# Fitting a minibinder to a Vibrio ProQ/FinO domain

How can a helical binder cover a surface where oily and aromatic side chains lie among charged and polar ones? It must shield the former from water while giving any polar group it buries a partner. That is the problem posed by this site on a ProQ/FinO domain-containing protein from Vibrio sp. ER1A. Every structure and binding effect here, however plausible, is computed rather than measured.

Target sequence: MVNMASKNRAKPKARKTVPKEKKAKKMTRAERQQKLIDSGVANWFTDNFPALFTSFVPMQIGTGKEIRAMVQSMDEKPFPVIKVRQFLRLWTDNPAYQQAIINKTYRTCLDGSRGDKITDQDKQAAREVMKRFK

Starting binder, 78 residues: MDKEEIKERILEIIYYVNDKSERYTRIMSAIAAAESAGSSADSAARIRRMRRFAANLHLLLYQLYEIIREELRRRRRR

Computed backbone of the complex, before any changes:
């Protein structure tokens, strides 16, 4: 049994003693989104990096690593670092984001400056992802 | 209008709103930069609230799409 926090939903858990833990309900995408909004995580991203998180624009490669490093280095962290990955996954798993990859020429850096050119390979991958939203 | 047409219309709205919001974001950023030379805390707070509103609207539009798609999927299952 691999029961990390995300796998505590499994029923039953296999452990040394046999306390039964009820299977947690799987959160829907809407519930995950609402938690990120209500907790202030979504607002934190928009406040600190408005060029990327006010509307959907293609992000520069490595943006997630940069933001995680910033949060990790803070004396008072605004939230657990795992929330960075959770928010970015939610943000990019959106048809407006994938459509922006298809339509735009350049990615956008954290400060709003122009990043790398979007490759044709990246655009084709986004077109494949778009099929899943239909 | 049929089910697939409804989904396509909602996606078109999502793309349209995002395109307009991106232009608005660039304008607000230019205003913020111009105002920082002599701007008040009230101006900064107003811009922050407007940005949060725009971002939340984008998230809620996709949530609306998901709700409608799930309803349409449920009706197909018979």
């Amino acid at each position: 049994m691999v029961n990390m926090a995300s796998k505590n939903r499994a029923k039953p858990k296999a452990r040394k003693t046999v306390p039964k833990e009820k299977k947690a309900k799987k959160m829907t995408r809407a519930e995950r989104q609402q938690k990120l909004i209500d907790s202030g995580v979504a607002n934190w991203f928009t406040d600190n990096f408005p060029a990327l998180f006010t509307s959907f624009v293609p992000m520069q490669i490595g943006t997630g690593k940069e933001i995680r490093a910033m949060v990790q280095s803070m004396d008072e962290k605004p939230f657990p670092v795992i929330k960075v990955r959770q928010f970015l996954r939610l943000w990019t798993d959106n048809p407006a984001y994938q459509q922006a990859i298809i339509n735009k020429t350049y990615r956008t850096c954290l400060d709003g400056s122009r990043g790398d050119k979007i490759t044709d390979q990246d655009k084709q991958a986004a077109r494949e992802v778009m099929k899943r939203f239909k | 209008m049929d089910k697939e047409e409804i989904k396509e219309r909602i996606l078109e709205i999502i793309y349209y709103v995002n395109d307009k919001s991106e232009r608005y974001t660039r304008i607000m950023s230019a205003i913020a930069a111009a105002e920082s030379a002599g701007s008040s805390a009230d101006s900064a707070a107003r811009i922050r609230r407007m940005r949060r509103f725009a971002a939340n609207l984008h998230l809620l539009l996709y949530q609306l799409y998901e709700i409608i798609r799930e309803e349409l999927r449920r009706r197909r299952r018979r």

Each candidate is made from the running best and compared with it. Numbered "positions" always belong to the binder.

## 1. Positions 18 and 21

Would N to D at position 18 and S to T at position 21 be worth keeping? No, predicted binding declines sharply, and no reliable complex emerges. The binder's N18 hydrogen-bonds to the backbone of target F56, while position 21 only grazes the target. Aspartate cannot donate a hydrogen bond as an amide does, which may explain the loss, though neither mutation is tested alone.

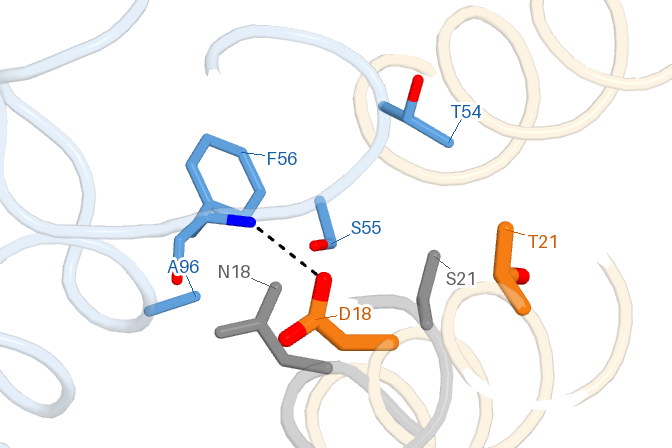
N to D at position 18 and S to T at position 21 near target S55 and F56, with old side chains gray, new ones orange and target residues blue. Dashes in these pictures mark polar contacts in a single prediction; the text follows the consensus of the predictions, so the two can differ.

## 2. Positions 22 and 54

Are E to K at position 22 and A to V at position 54 a gain, a loss or neutral? Neutral, by prediction. A salt bridge to target K104 becomes a like-charge pairing, but valine packs against target T54, and binder S21 and H58 gain hydrogen bonds to target S55. These may cancel out. The starting design stays.

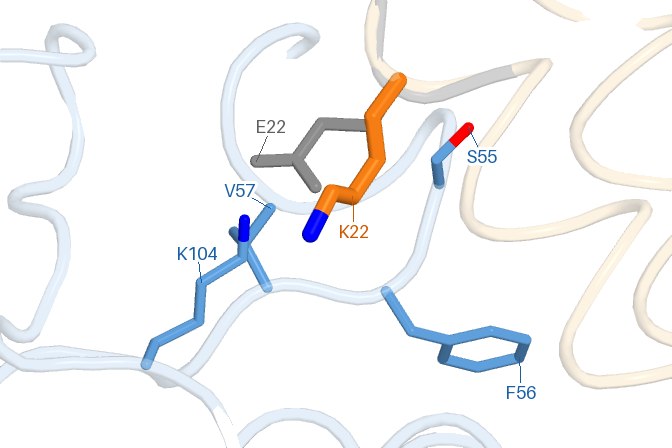
E to K at position 22, with target S55, V57 and K104.

## 3. Positions 11, 55, 59 and 60

If we make L to I at position 11, A to S at 55, L to V at 59 and L to D at 60, do we lose affinity? Yes, predicted affinity falls steeply. Isoleucine still meets target P95, but serine loses target T46 and T54, and aspartate finds no partner. The shorter valine misses target I37 and W91, probably leaving a hydrophobic patch underfilled.

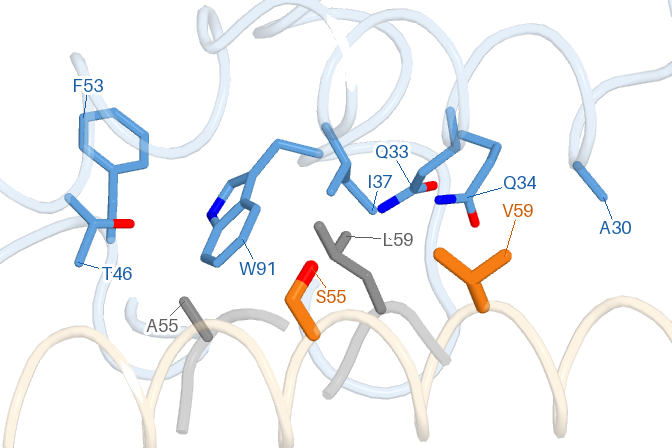
L to V at position 59 and A to S at position 55, with target I37, T46 and W91.

## 4. Positions 46 and 60

After R to S at position 46 and L to N at position 60, how well does this binder bind? Probably better than before, and it becomes the running best. Position 46 has no lasting contact either way. Asparagine hydrogen-bonds to target Q33, which leucine only brushes, so pairing two amides is the likelier explanation.

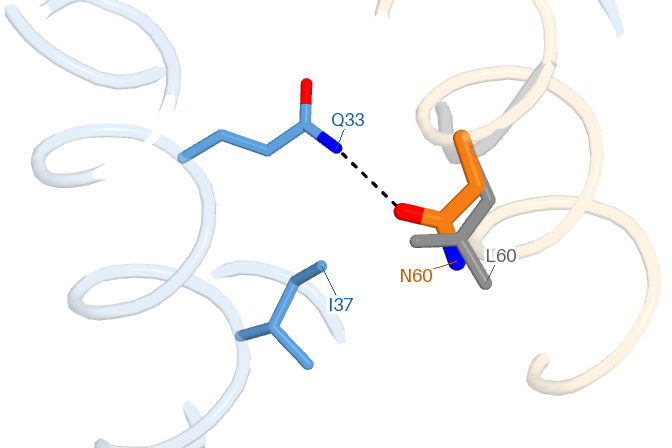
L to N at position 60, with target Q33 and I37.

## 5. Positions 14, 55, 63 and 66

Are I to M at position 14, A to T at 55, Q to N at 63 and E to T at 66 worth pursuing? Yes, modelled binding improves, and all four are carried forward. Methionine reaches target P95. Position 55 keeps its packing on target W91 and adds hydrogen bonds to target T46 and the F53 backbone. Asparagine bonds to target Q33, Q34 and the A30 backbone, while position 66, previously unengaged, also bonds to Q33. Short polar side chains seem to suit this surface, though the credit cannot be divided.

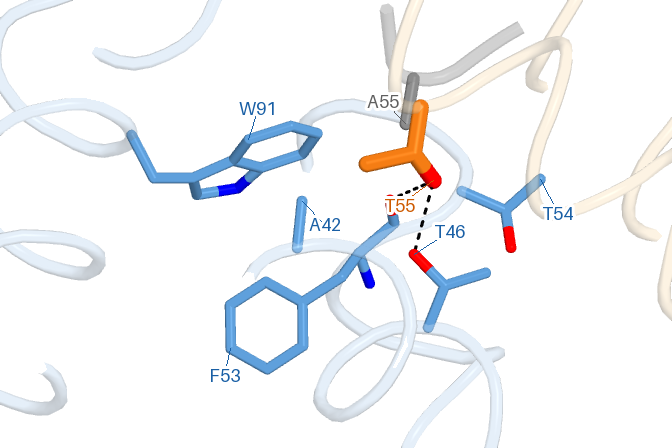
A to T at position 55, with target T46, F53 and W91.

## 6. Positions 21, 62, 66 and 69

Should we adopt S to D at position 21, Y to D at 62, T to V at 66 and R to A at 69? No, predicted binding drops heavily, with no dependable placement. The binder gives up a tyrosine ring lying against target L90, N94 and P95, along with side chains that hydrogen-bond to target Q33 and the R132 backbone. Any of these losses could matter.

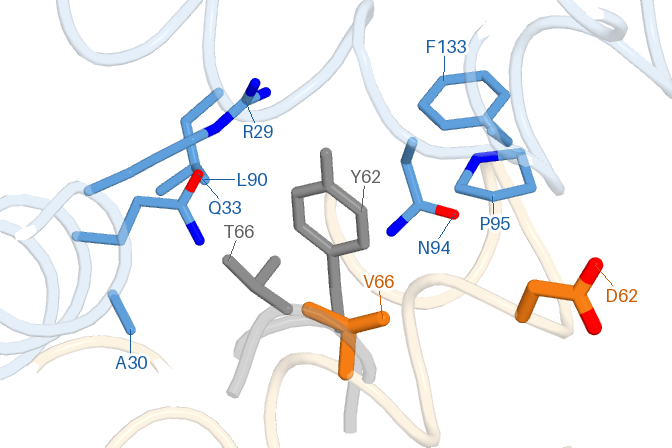
Y to D at position 62 and T to V at position 66, laid onto the earlier design's pose near target R29, Q33 and P95.

## 7. Positions 39 and 78

How should we label S to M at position 39 with R to Q at position 78? As a predicted gain, giving a new running best. Both lie in loops without steady target contact, and binder Y62 even loses a hydrogen bond to the target's D93 backbone. The contacts do not explain this improvement.

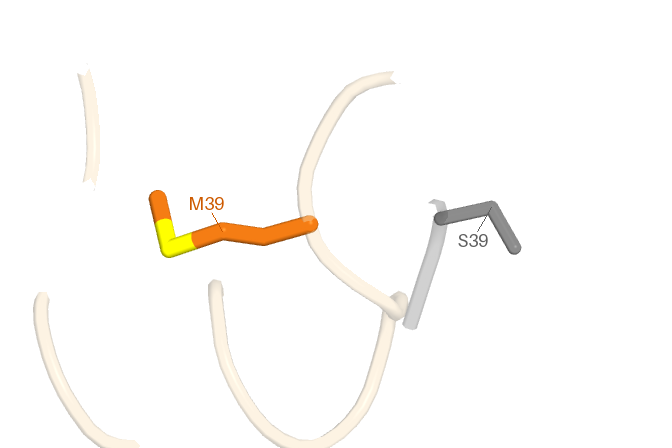
S to M at position 39, with no target residue near enough to draw.

## 8. Positions 15 and 56

Do Y to R at position 15 and N to M at position 56 cost affinity? Yes, computed affinity falls. Tyrosine rests on target P95, A96 and Q99, whereas arginine holds no contact, perhaps because its charge favors water. Methionine trades a hydrogen bond with target N43 for packing on target I37.

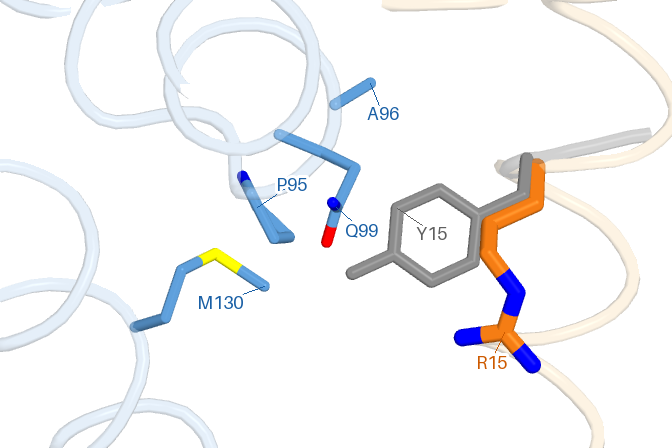
Y to R at position 15, with target P95, A96 and Q99.

## 9. Positions 18, 25, 52 and 53

How does the binder fare after N to F at position 18, T to D at 25, R to G at 52 and F to N at 53? Probably far less well than before. Phenylalanine packs on target F56 but cannot hydrogen-bond to its backbone. Glycine gives up the salt bridge to target D47 and may loosen the helix. Neither of the other new residues engages the target.

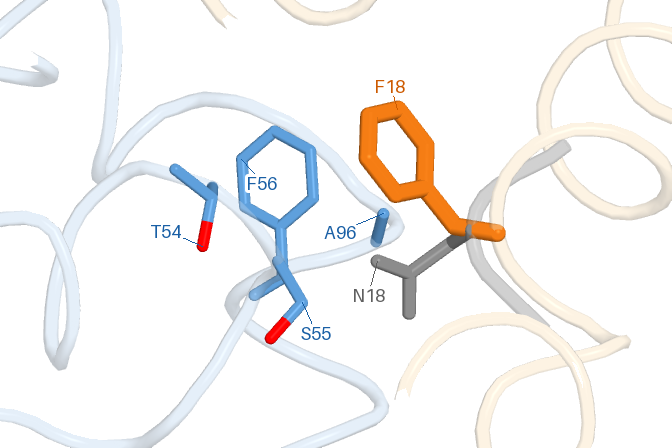
N to F at position 18, with target S55, F56 and A96.

## 10. Positions 15 and 43

Is Y to L at position 15 with S to I at position 43 worth pursuing? Not for binding, which is predicted to stay about level. Leucine loses target P95 but keeps A96 and Q99, apparently preserving some of the ring's role. Position 43 stays out of contact, and neither mutation is kept.

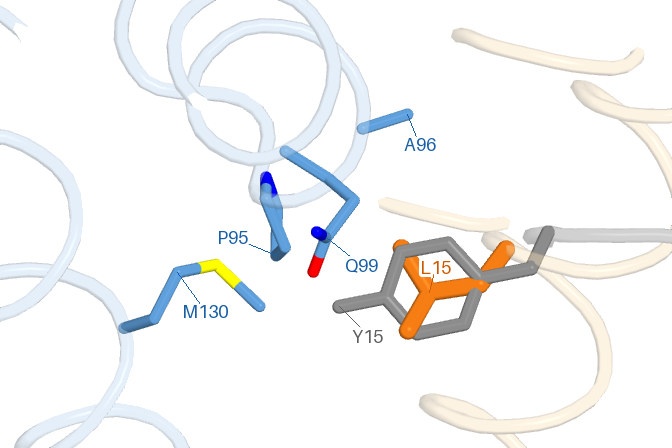
Y to L at position 15, with target P95, A96 and Q99.

## 11. Positions 7, 55, 59 and 65

Would K to D at position 7, T to Y at 55, L to V at 59 and Y to V at 65 be worth adopting? No, expected binding declines greatly, and no trustworthy complex forms. Tyrosine may be too bulky for threonine's place beside target T46. The valines shorten side chains that reach target W91 and F133, respectively. Valine at 59 again accompanies a large loss, but again with other mutations.

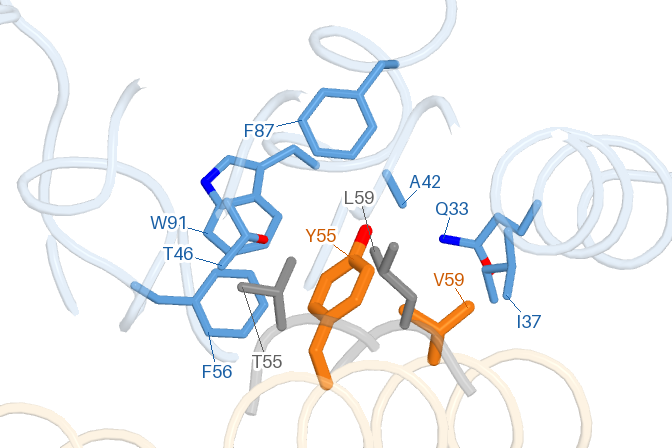
T to Y at position 55 and L to V at position 59, with target T46, F87 and W91.

## 12. Positions 10 and 15

Is I to V at position 10 with Y to L at position 15 a gain, a loss or neutral? A predicted loss. Leucine makes the same contacts as in candidate 10, and position 10 has no steady ones, so the interface does not explain the difference. Valine might weaken the binder's own helix.

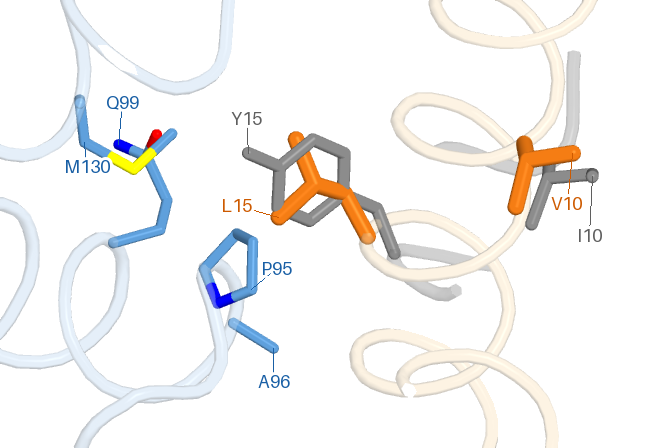
Y to L at position 15 and I to V at position 10, with target P95, A96 and Q99.

## 13. Positions 11 and 58

If we make L to Y at position 11 and H to K at position 58, does affinity suffer? Yes, severely in the prediction. Tyrosine still touches target P95. Lysine keeps the hydrogen bond to the target's T54 backbone but loses W91, suggesting that histidine's flat ring fits better. Hydrogen bonds from positions 55, 66 and 70 also disappear.

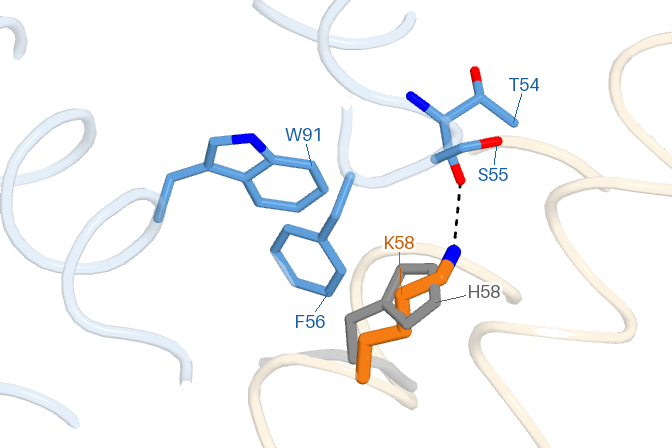
H to K at position 58, with target T54, F56 and W91.

## 14. Positions 32 and 48

After A to E at position 32 and R to K at position 48, how well does it bind? Probably about as well as before, so the running best stands. Position 32 makes no contact. Lysine forms a salt bridge with target D47, where arginine already packs, but water may blunt its benefit.

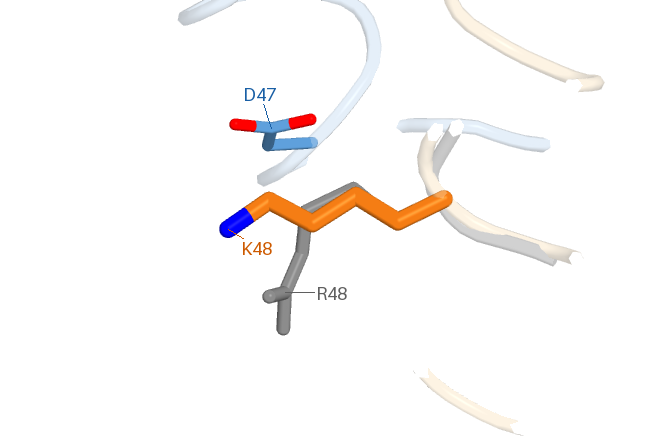
R to K at position 48, with target D47.

## 15. Positions 48, 52, 56 and 62

Are R to K at position 48, R to M at 52, N to L at 56 and Y to W at 62 worth taking further? No, modelled binding is worse. Lysine now only grazes target D47, methionine forfeits the salt bridge to it, and leucine drops the hydrogen bond to target N43. Tryptophan reaches target F133 but loses L90 and the bond to R29. Extra hydrophobic surface apparently does not repay the lost polar pairings.

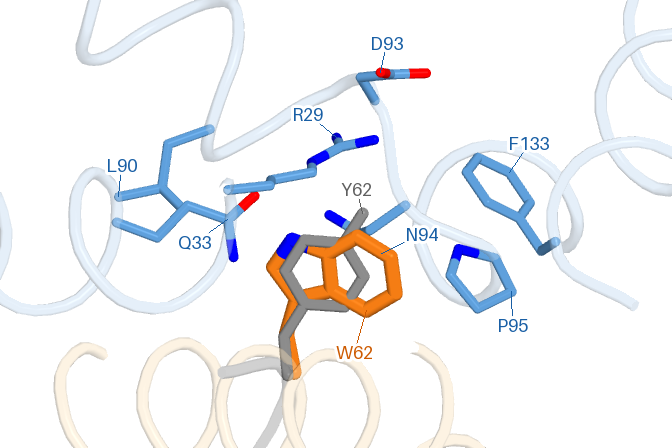
Y to W at position 62, with target R29, L90 and F133.

## 16. Positions 42 and 56

Would D to R at position 42 and N to K at position 56 be worth keeping? Not especially, as predicted binding barely changes. Neither new side chain holds a target contact. The hydrogen bond from position 56 to target N43 is lost, so it seems dispensable here.

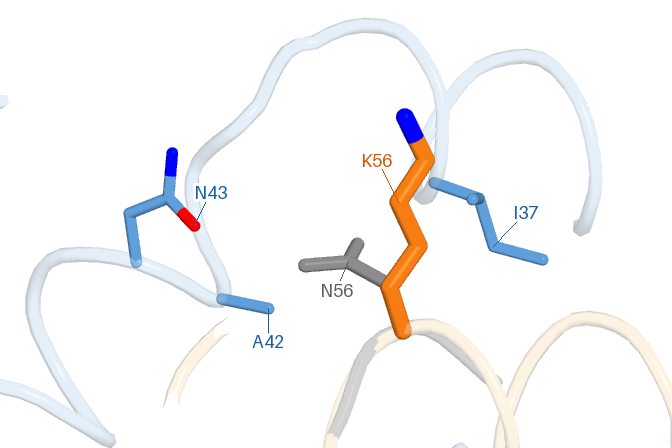
N to K at position 56, with target I37 and N43.

## 17. Positions 11 and 42

What label fits L to Y at position 11 with D to R at position 42? A predicted loss. Tyrosine keeps target P95 and adds K134, so the contacts offer no clear cause. Arginine at 42 is tolerated in candidate 16, while tyrosine at 11 accompanies losses twice, hinting that the ring fits poorly.

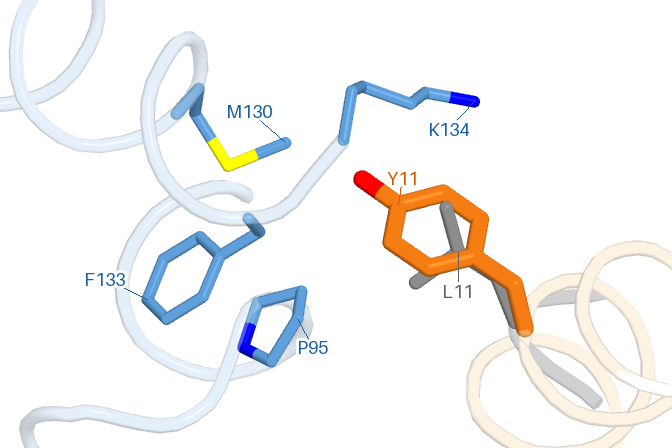
L to Y at position 11, with target P95, F133 and K134.

## 18. Positions 11 and 22

Do we lose affinity with L to N at position 11 and E to I at position 22? Yes, predicted affinity falls. Polar asparagine scarcely meets target P95, and isoleucine cannot form the salt bridge to target K104. Since candidate 2 tolerates losing that bridge, reduced packing may be the larger cost.

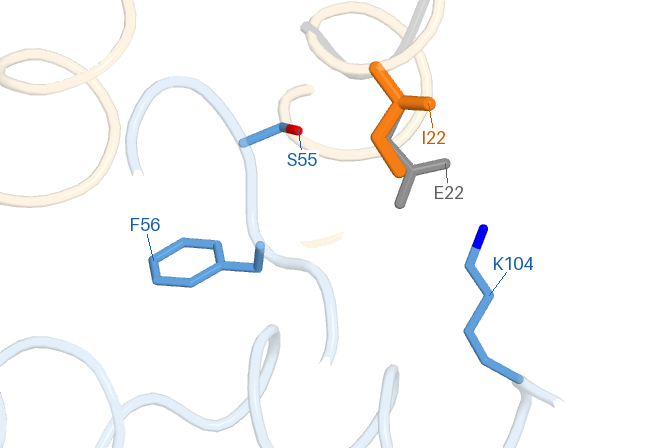
E to I at position 22, with target S55, F56 and K104.

## What does this target want?

The overall best is candidate 7, which also carries the mutations of candidates 4 and 5. It is predicted to bind far better than the start, with a confidently modelled interface.

Final binder: MDKEEIKERILEIMYYVNDKSERYTRIMSAIAAAESAGMSADSAASIRRMRRFATNLHLNLYNLYTIIREELRRRRRQ

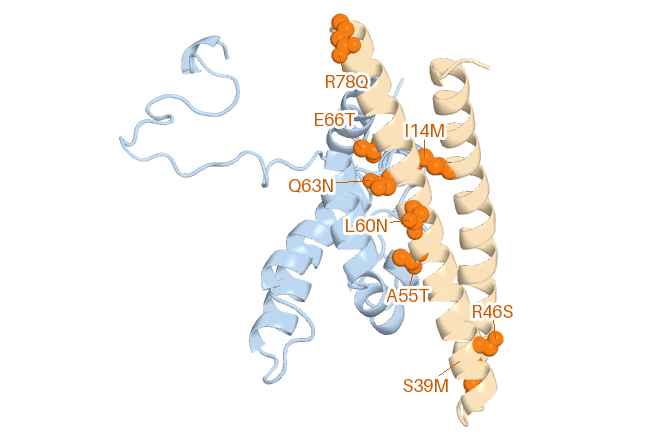
The final complex, with the target pale blue, the binder pale orange and side chains that differ from the start as orange spheres.

The predictions favor a hydrophobic center, with leucine at position 59 against target I37, F87, L90 and W91, and histidine at 58 against target F56 and W91. Around target P95, they favor leucine at 11, methionine at 14 and tyrosines at 15 and 62, with another tyrosine at 65 on target F133.

Around that center, they favor compact hydrogen-bonding side chains: asparagine at 18 for the target's F56 backbone, threonine at 55 for target T46, and asparagine at 63 and threonine at 66 for target Q33. Arginine at 52 supplies a salt bridge to target D47, while positions 48 and 56 appear more forgiving.

Candidates that shorten position 59, put charge at 15, 58 or 62, or replace the amide at 18 or the leucine at 11 all fare worse in prediction. Because mutations come in groups, these are cautions rather than isolated effects. Overall, the predictions favor preserving the central packing and matching the polar groups around it, rather than simply adding bulk.